Designing a minibinder against a STAS domain-containing protein

A phenylalanine on a loop is the landmark of this site on a STAS domain-containing protein from Actinoalloteichus. Nearby lie a methionine, acidic loop residues, and helices bearing serines, nonpolar side chains and arginines.

Target sequence: MTMHDRAERDALGQASQPGTSEDEHTHFTLATEPCGAGGVVVRASGEIDMLTAPRLREELLGLLDAGHRVILDLDRVDFLGSSGLAALVDAHRHEAPATAGFALVADSRTVVRPLEVTGLDRVLSIHPTVERAQESFGIPSE

Starting binder, 65 residues: SPSWEEKYRHLRIIIPYAKDPGHSRKRAIIDLKKGIKRLKEAGEKNEEVKKVLKEAEEVLEKLSQ

All structures and outcomes here are computed rather than measured, so each verdict on binding is a prediction. Every mutant is made from, and compared with, the template, meaning the best binder so far.

1. What happens when the binder takes H23L in its loop and I30F in helix 2? Prediction: The pair is predicted to impair binding severely. In the template, His23 rests on target Pro114 and Ile30 grazes target Met50. The mutant cannot be placed reliably. A bulky ring at position 30 may crowd the interface, but neither mutation is tested alone.

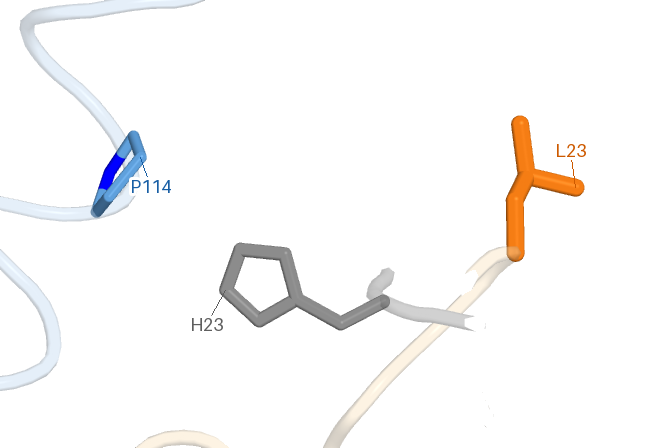
H23L overlaid on the template's pose near target Pro114, with the old side chain gray, the new one orange and target residues blue. The close-ups each come from a single predicted structure, whose polar contacts are dashed; the text follows the consensus of the predictions, so the two can differ.

2. How do I14Y in helix 1 and N46S in a loop fare? Prediction: This mutant scores far above the template and replaces it. Binder Ile14 only brushes target Ser82, whereas Tyr14 packs against it. Binder Tyr17 gains a hydrogen bond to the backbone of target Leu80, and binder Ile13 and His23 pick up target Thr118 and Phe79, respectively. Position 46 has no lasting contact either way, so the broad tyrosine ring is the likelier contributor.

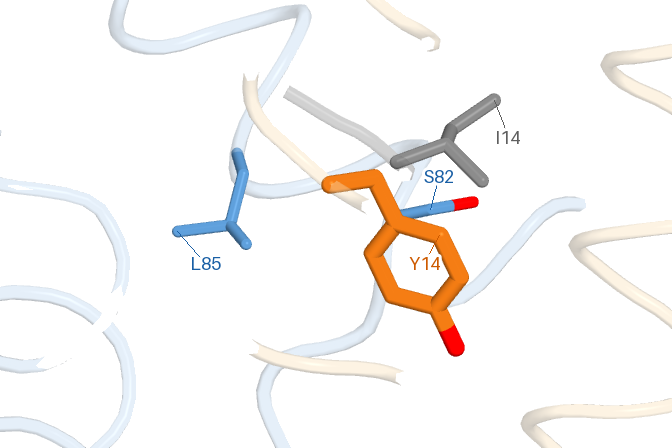
I14Y beside target Ser82 and Leu85.

3. What follows from D20R in the loop and R27Q in helix 2? Prediction: Together they are predicted to weaken binding greatly. Binder Asp20 forms a salt bridge with target Arg113, and binder Arg27 another with target Glu47. No dependable complex emerges for the mutant, plausibly because both charge pairs are removed and one arginine would face another.

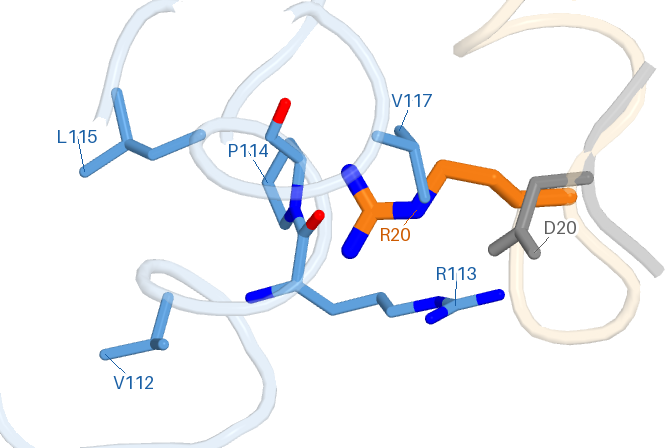
D20R overlaid on the template's pose near target Arg113, Pro114 and Val117.

4. How does Y17H in helix 1, combined with R27V, compare? Prediction: It scores far below the template. Besides its hydrogen bond, binder Tyr17 nestles among target Gly81, Leu85, Pro114, Val117 and Thr118. Histidine is smaller and more polar, and valine cannot keep the bridge to target Glu47. Either could explain why the mutant's placement is uncertain.

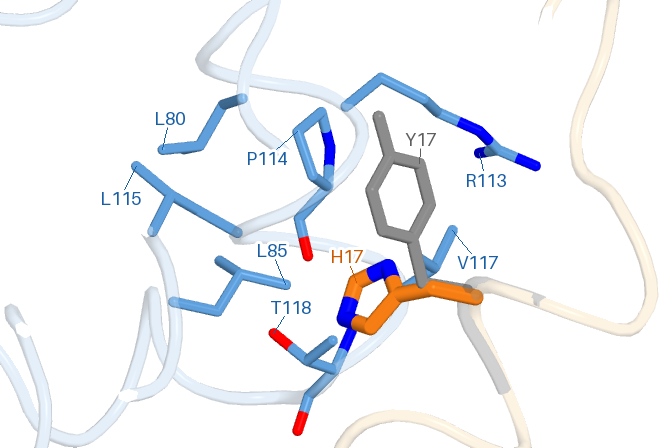
Y17H overlaid on the template's pose near target Leu80, Leu85, Pro114 and Thr118.

5. What does Y14N do alone? Prediction: It is predicted to diminish binding sharply. Asn14 hydrogen-bonds to target Ser82 where the ring had packed. The binder shifts and makes some new contacts, but its Tyr17 loses target Leu80 and Leu85. A small polar group seems a poor substitute for aromatic surface here.

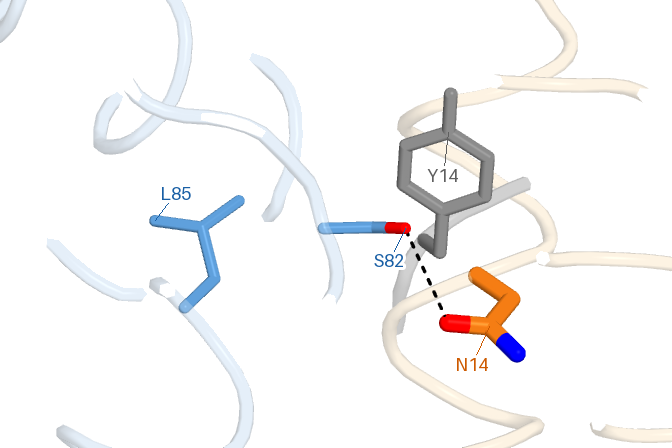
Y14N beside target Ser82 and Leu85.

6. What is the effect of S24D in the loop? Prediction: It is predicted to improve binding and is carried forward. Ser24 has no stable partner, while Asp24 lies against target Phe79. Binder Asp31 gains hydrogen bonds to the side chain and backbone of target Ser83, and binder Ile13 trades target Thr118 for Ala86. These gains apparently outweigh binder Tyr17 losing target Leu80 and Leu85.

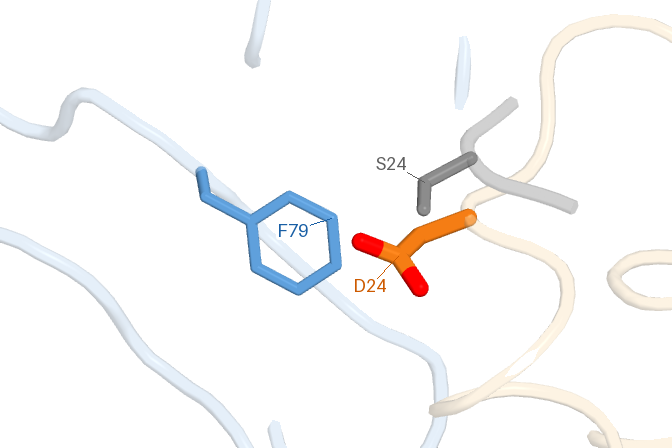
S24D beside target Phe79.

7. What comes of H10D in helix 1 together with D24F? Prediction: The combination is predicted to be very harmful. In the template, His10 touches target Ala86 and hydrogen-bonds to target Asp90, while Asp24 meets target Phe79. The mutant has no trustworthy placement. Its Asp10 might be repelled by target Asp90, or its Phe24 might not fit.

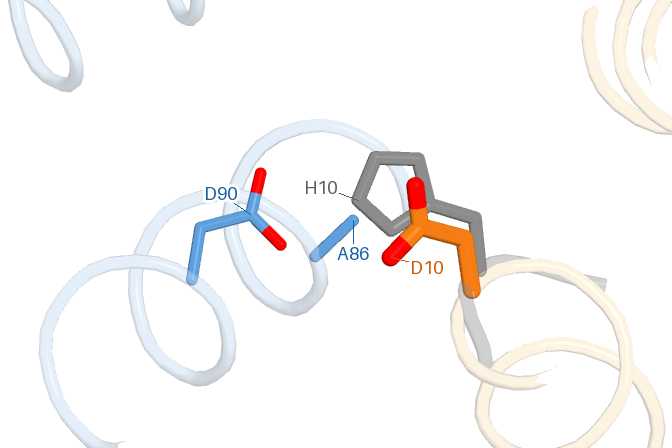
H10D overlaid on the template's pose near target Ala86 and Asp90.

8. How does R9E, a charge reversal in helix 1, turn out? Prediction: The mutant scores far below the template. Binder Arg9 packs against target Arg93 despite their like charges, and Glu9 finds no steady partner. The binder shifts, losing contacts along helix 1, including the bridge from its Glu6 to target Arg57. Arginines can stack, so packing may matter more than charge here.

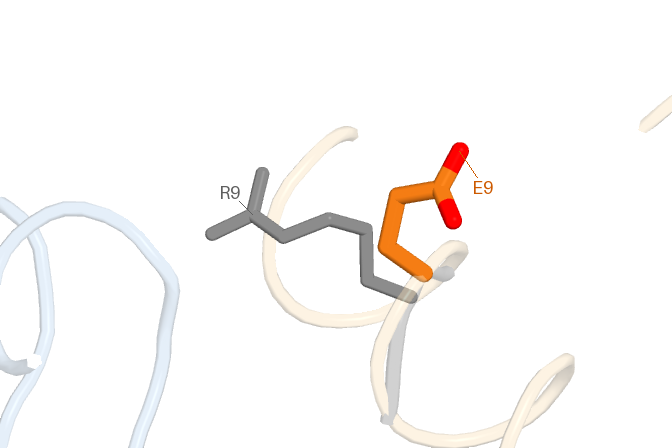
R9E, with the old binder laid onto the new pose.

9. What results from H23M with I30A? Prediction: The pair is predicted to boost binding and enters the template. Binder His23 has by now no steady contact, whereas Met23 reaches target Pro114. Ala30 gives up most of the packing of Ile30 on target Met50, and binder Tyr17 gains target Leu85 and Thr118. Flexible, nonpolar methionine may suit the proline ring, and alanine may let the binder settle, but their effects cannot be separated.

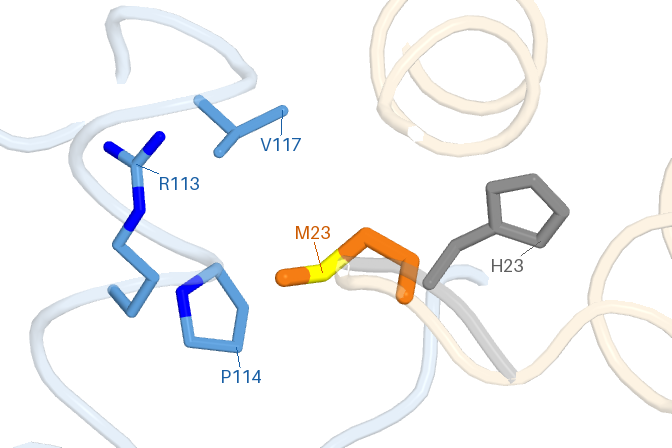
H23M near target Arg113, Pro114 and Val117, with the old binder laid onto the new pose.

10. Where do Y14T and D20Y leave the design? Prediction: They are predicted to impair binding greatly. Thr14 keeps target Ser82 but lacks the tyrosine's contact with target Ala86. Tyr20 lies against target Arg113 and Val117 without the aspartate's salt bridge, and binder Tyr17 and Asp31 also lose contacts. The lost ring and the lost charge could both contribute.

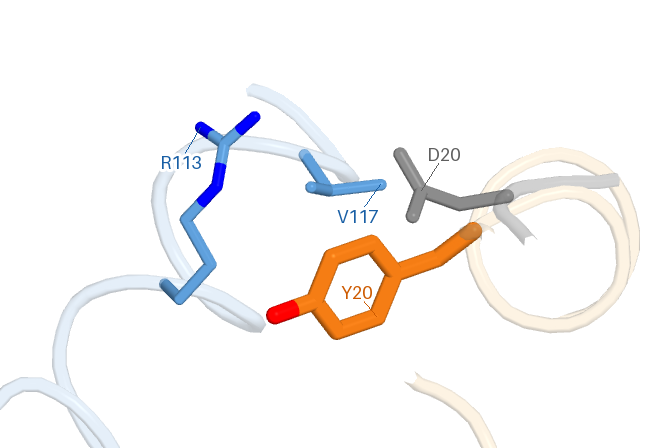
D20Y beside target Arg113 and Val117.

11. What does D31T in helix 2 do? Prediction: It is predicted to weaken binding drastically. Binder Asp31 hydrogen-bonds to target Ser82 and Ser83, including the latter's backbone, and the mutant yields no convincing complex. Neutral, branched threonine probably cannot replace a carboxylate that accepts several hydrogen bonds at once.

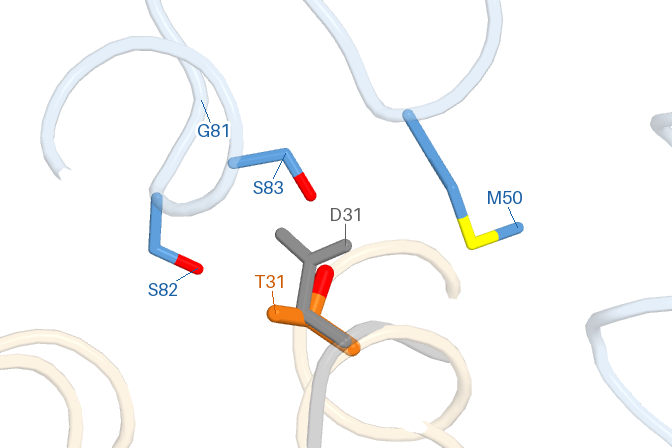
D31T overlaid on the template's pose near target Met50, Gly81, Ser82 and Ser83.

12. How do R9K and Y17L fare together? Prediction: The mutant scores far below the template. Binder Arg9 lies on target Arg93, and binder Tyr17 spans target Gly81, Ser82, Leu85, Pro114 and Thr118. Lysine keeps the charge and leucine is hydrophobic, yet the bound arrangement becomes uncertain. The flat shape of one or both original side chains may matter.

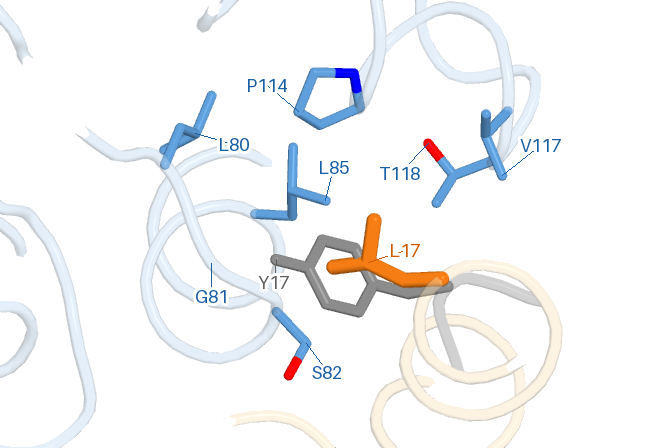
Y17L among target Gly81, Ser82, Leu85, Pro114 and Thr118.

13. What is the effect of R27L? Prediction: It is predicted to diminish binding. Leu27 still touches target Phe79 but cannot form the arginine's salt bridges to target Glu47 and Asp49, and binder Tyr17 loses target Pro114. This acidic patch appears to favor positive charge as well as packing.

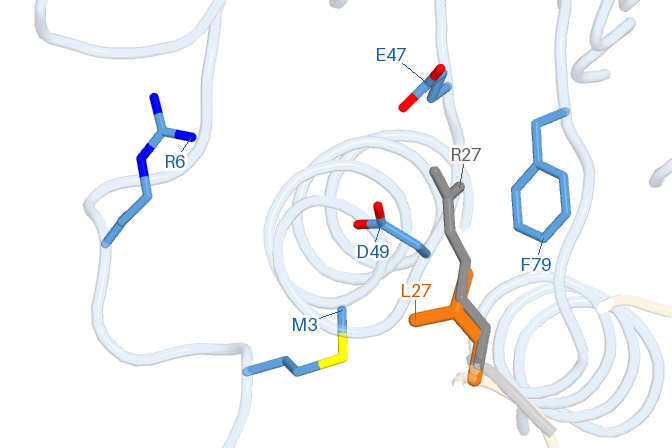
R27L near target Glu47, Asp49 and Phe79.

14. What happens with A30T and K34Q, both in helix 2? Prediction: The mutant scores about level with the template, which stays. Thr30 packs more fully on target Met50 than alanine does, and Gln34 touches that methionine as lysine did. Binder Tyr14 gains target Ser83 while binder Asp31 loses a hydrogen bond to it, so small effects may cancel.

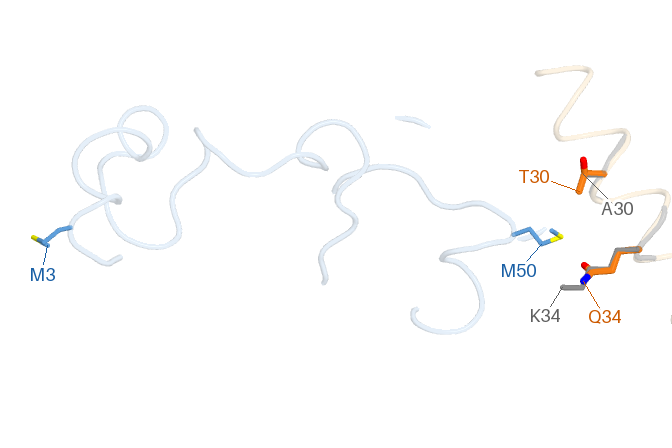
K34Q and A30T near target Met3 and Met50.

15. How does E6D in helix 1 compare? Prediction: It is predicted to be harmless, with no gain, and is not kept. The shorter Asp6 loses the salt bridge to target Arg57 but also avoids the like charge of target Asp90. The two effects may offset each other.

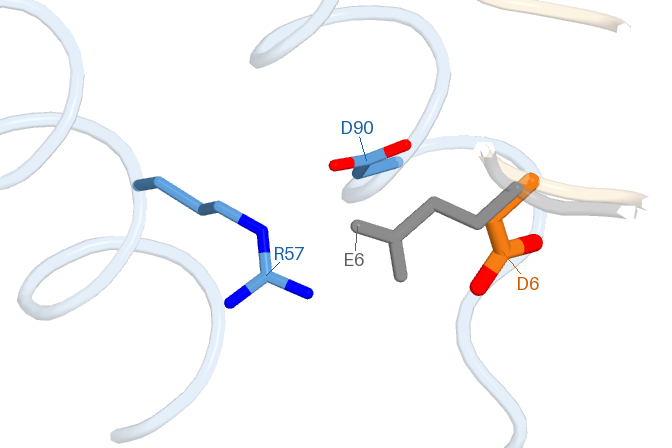
E6D near target Arg57 and Asp90.

16. What does K34M do? Prediction: Binding is predicted to stay much the same, and the template stands. Met34 rests on target Met50 as Lys34 does, suggesting that the lysine's charge adds little.

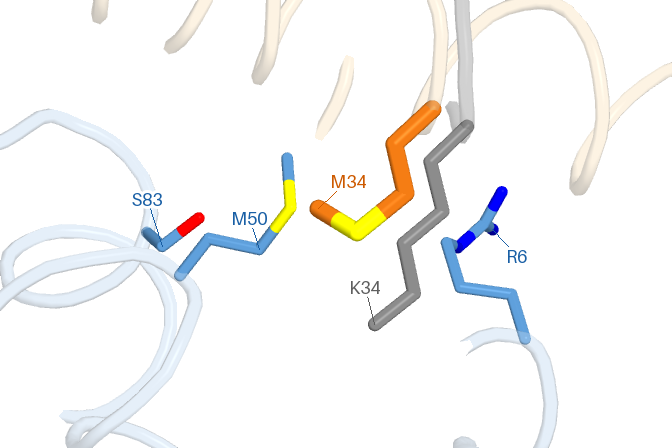
K34M near target Arg6, Met50 and Ser83.

17. What follows from K33S and K34F in helix 2? Prediction: The pair scores about even with the template and is not adopted. Position 33 makes no lasting contact before or after, and Phe34 keeps the packing on target Met50. That contact seems to accept quite different side chains.

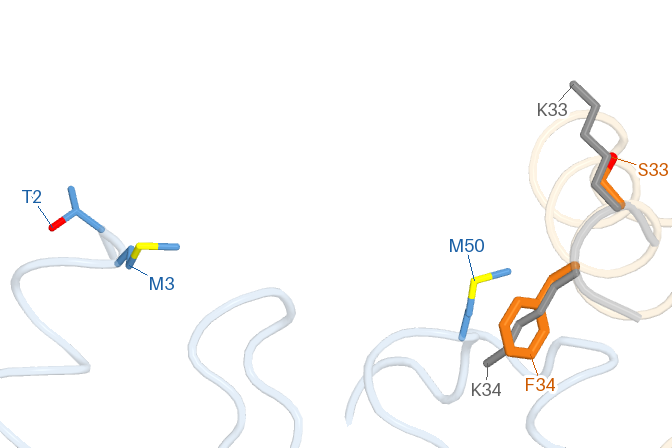
K34F and K33S near target Thr2, Met3 and Met50.

18. How does Y17L fare with K33M? Prediction: This mutant is predicted to weaken binding greatly. Leu17 keeps most of the tyrosine's partners but misses target Leu85, and binder Ile13, Met23 and Asp24 lose target Ala86, Pro114 and Phe79, respectively. Position 33 remains without a steady partner, so the missing ring is the likelier cause.

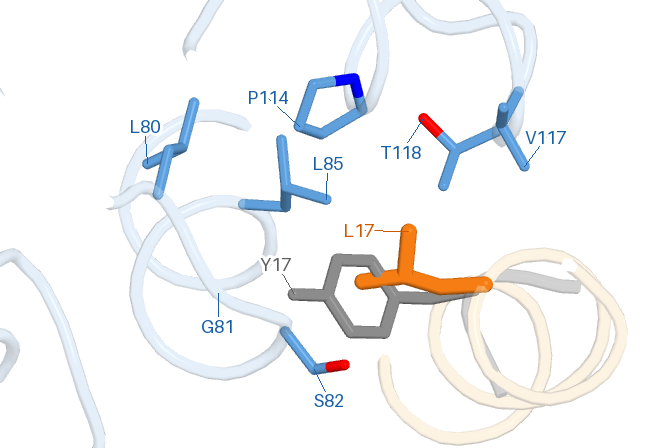
Y17L among target Gly81, Ser82, Leu85, Pro114 and Thr118.

The best design overall is mutant 9, which carries I14Y, H23M, S24D, I30A and N46S. Together these are predicted to strengthen binding greatly over the start, and the interface is modelled with confidence.

Final sequence: SPSWEEKYRHLRIYIPYAKDPGMDRKRAIADLKKGIKRLKEAGEKSEEVKKVLKEAEEVLEKLSQ

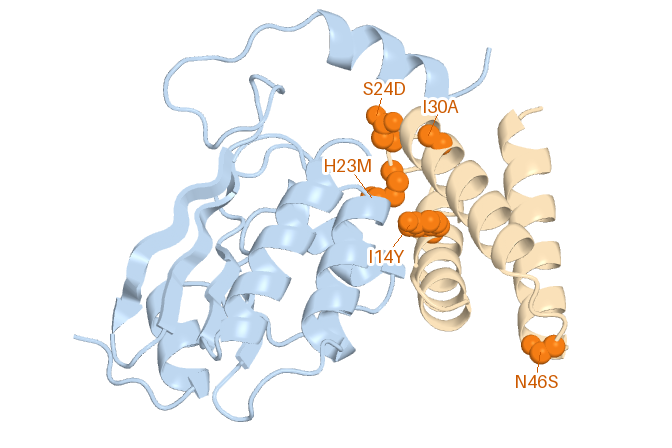
The final complex, with the target pale blue, the binder pale orange and side chains that differ from the start as orange spheres.

Against this target, the predictions favor tyrosines at binder positions 14 and 17, the first on target Ser82 and Ala86 and the second among target Gly81, Leu85, Pro114 and Thr118. They also favor Asp31 facing the target's serines, Arg27 bridging target Glu47 and Asp49, and Arg9 against target Arg93. Aspartate is preferred to serine at binder position 24, beside target Phe79.

Support for binder His10 at target Asp90, binder Asp20 at target Arg113, and binder Met23 with a small residue at 30 comes only from paired mutations. Binder Ile13 and Pro16 supply nonpolar packing but are never varied, while binder positions 6, 33 and 34 tolerate the substitutions tried. The predictions disfavor shrinking either tyrosine, removing the charges at binder positions 20, 27 and 31, and reversing the charge at position 9 simply because it faces an arginine.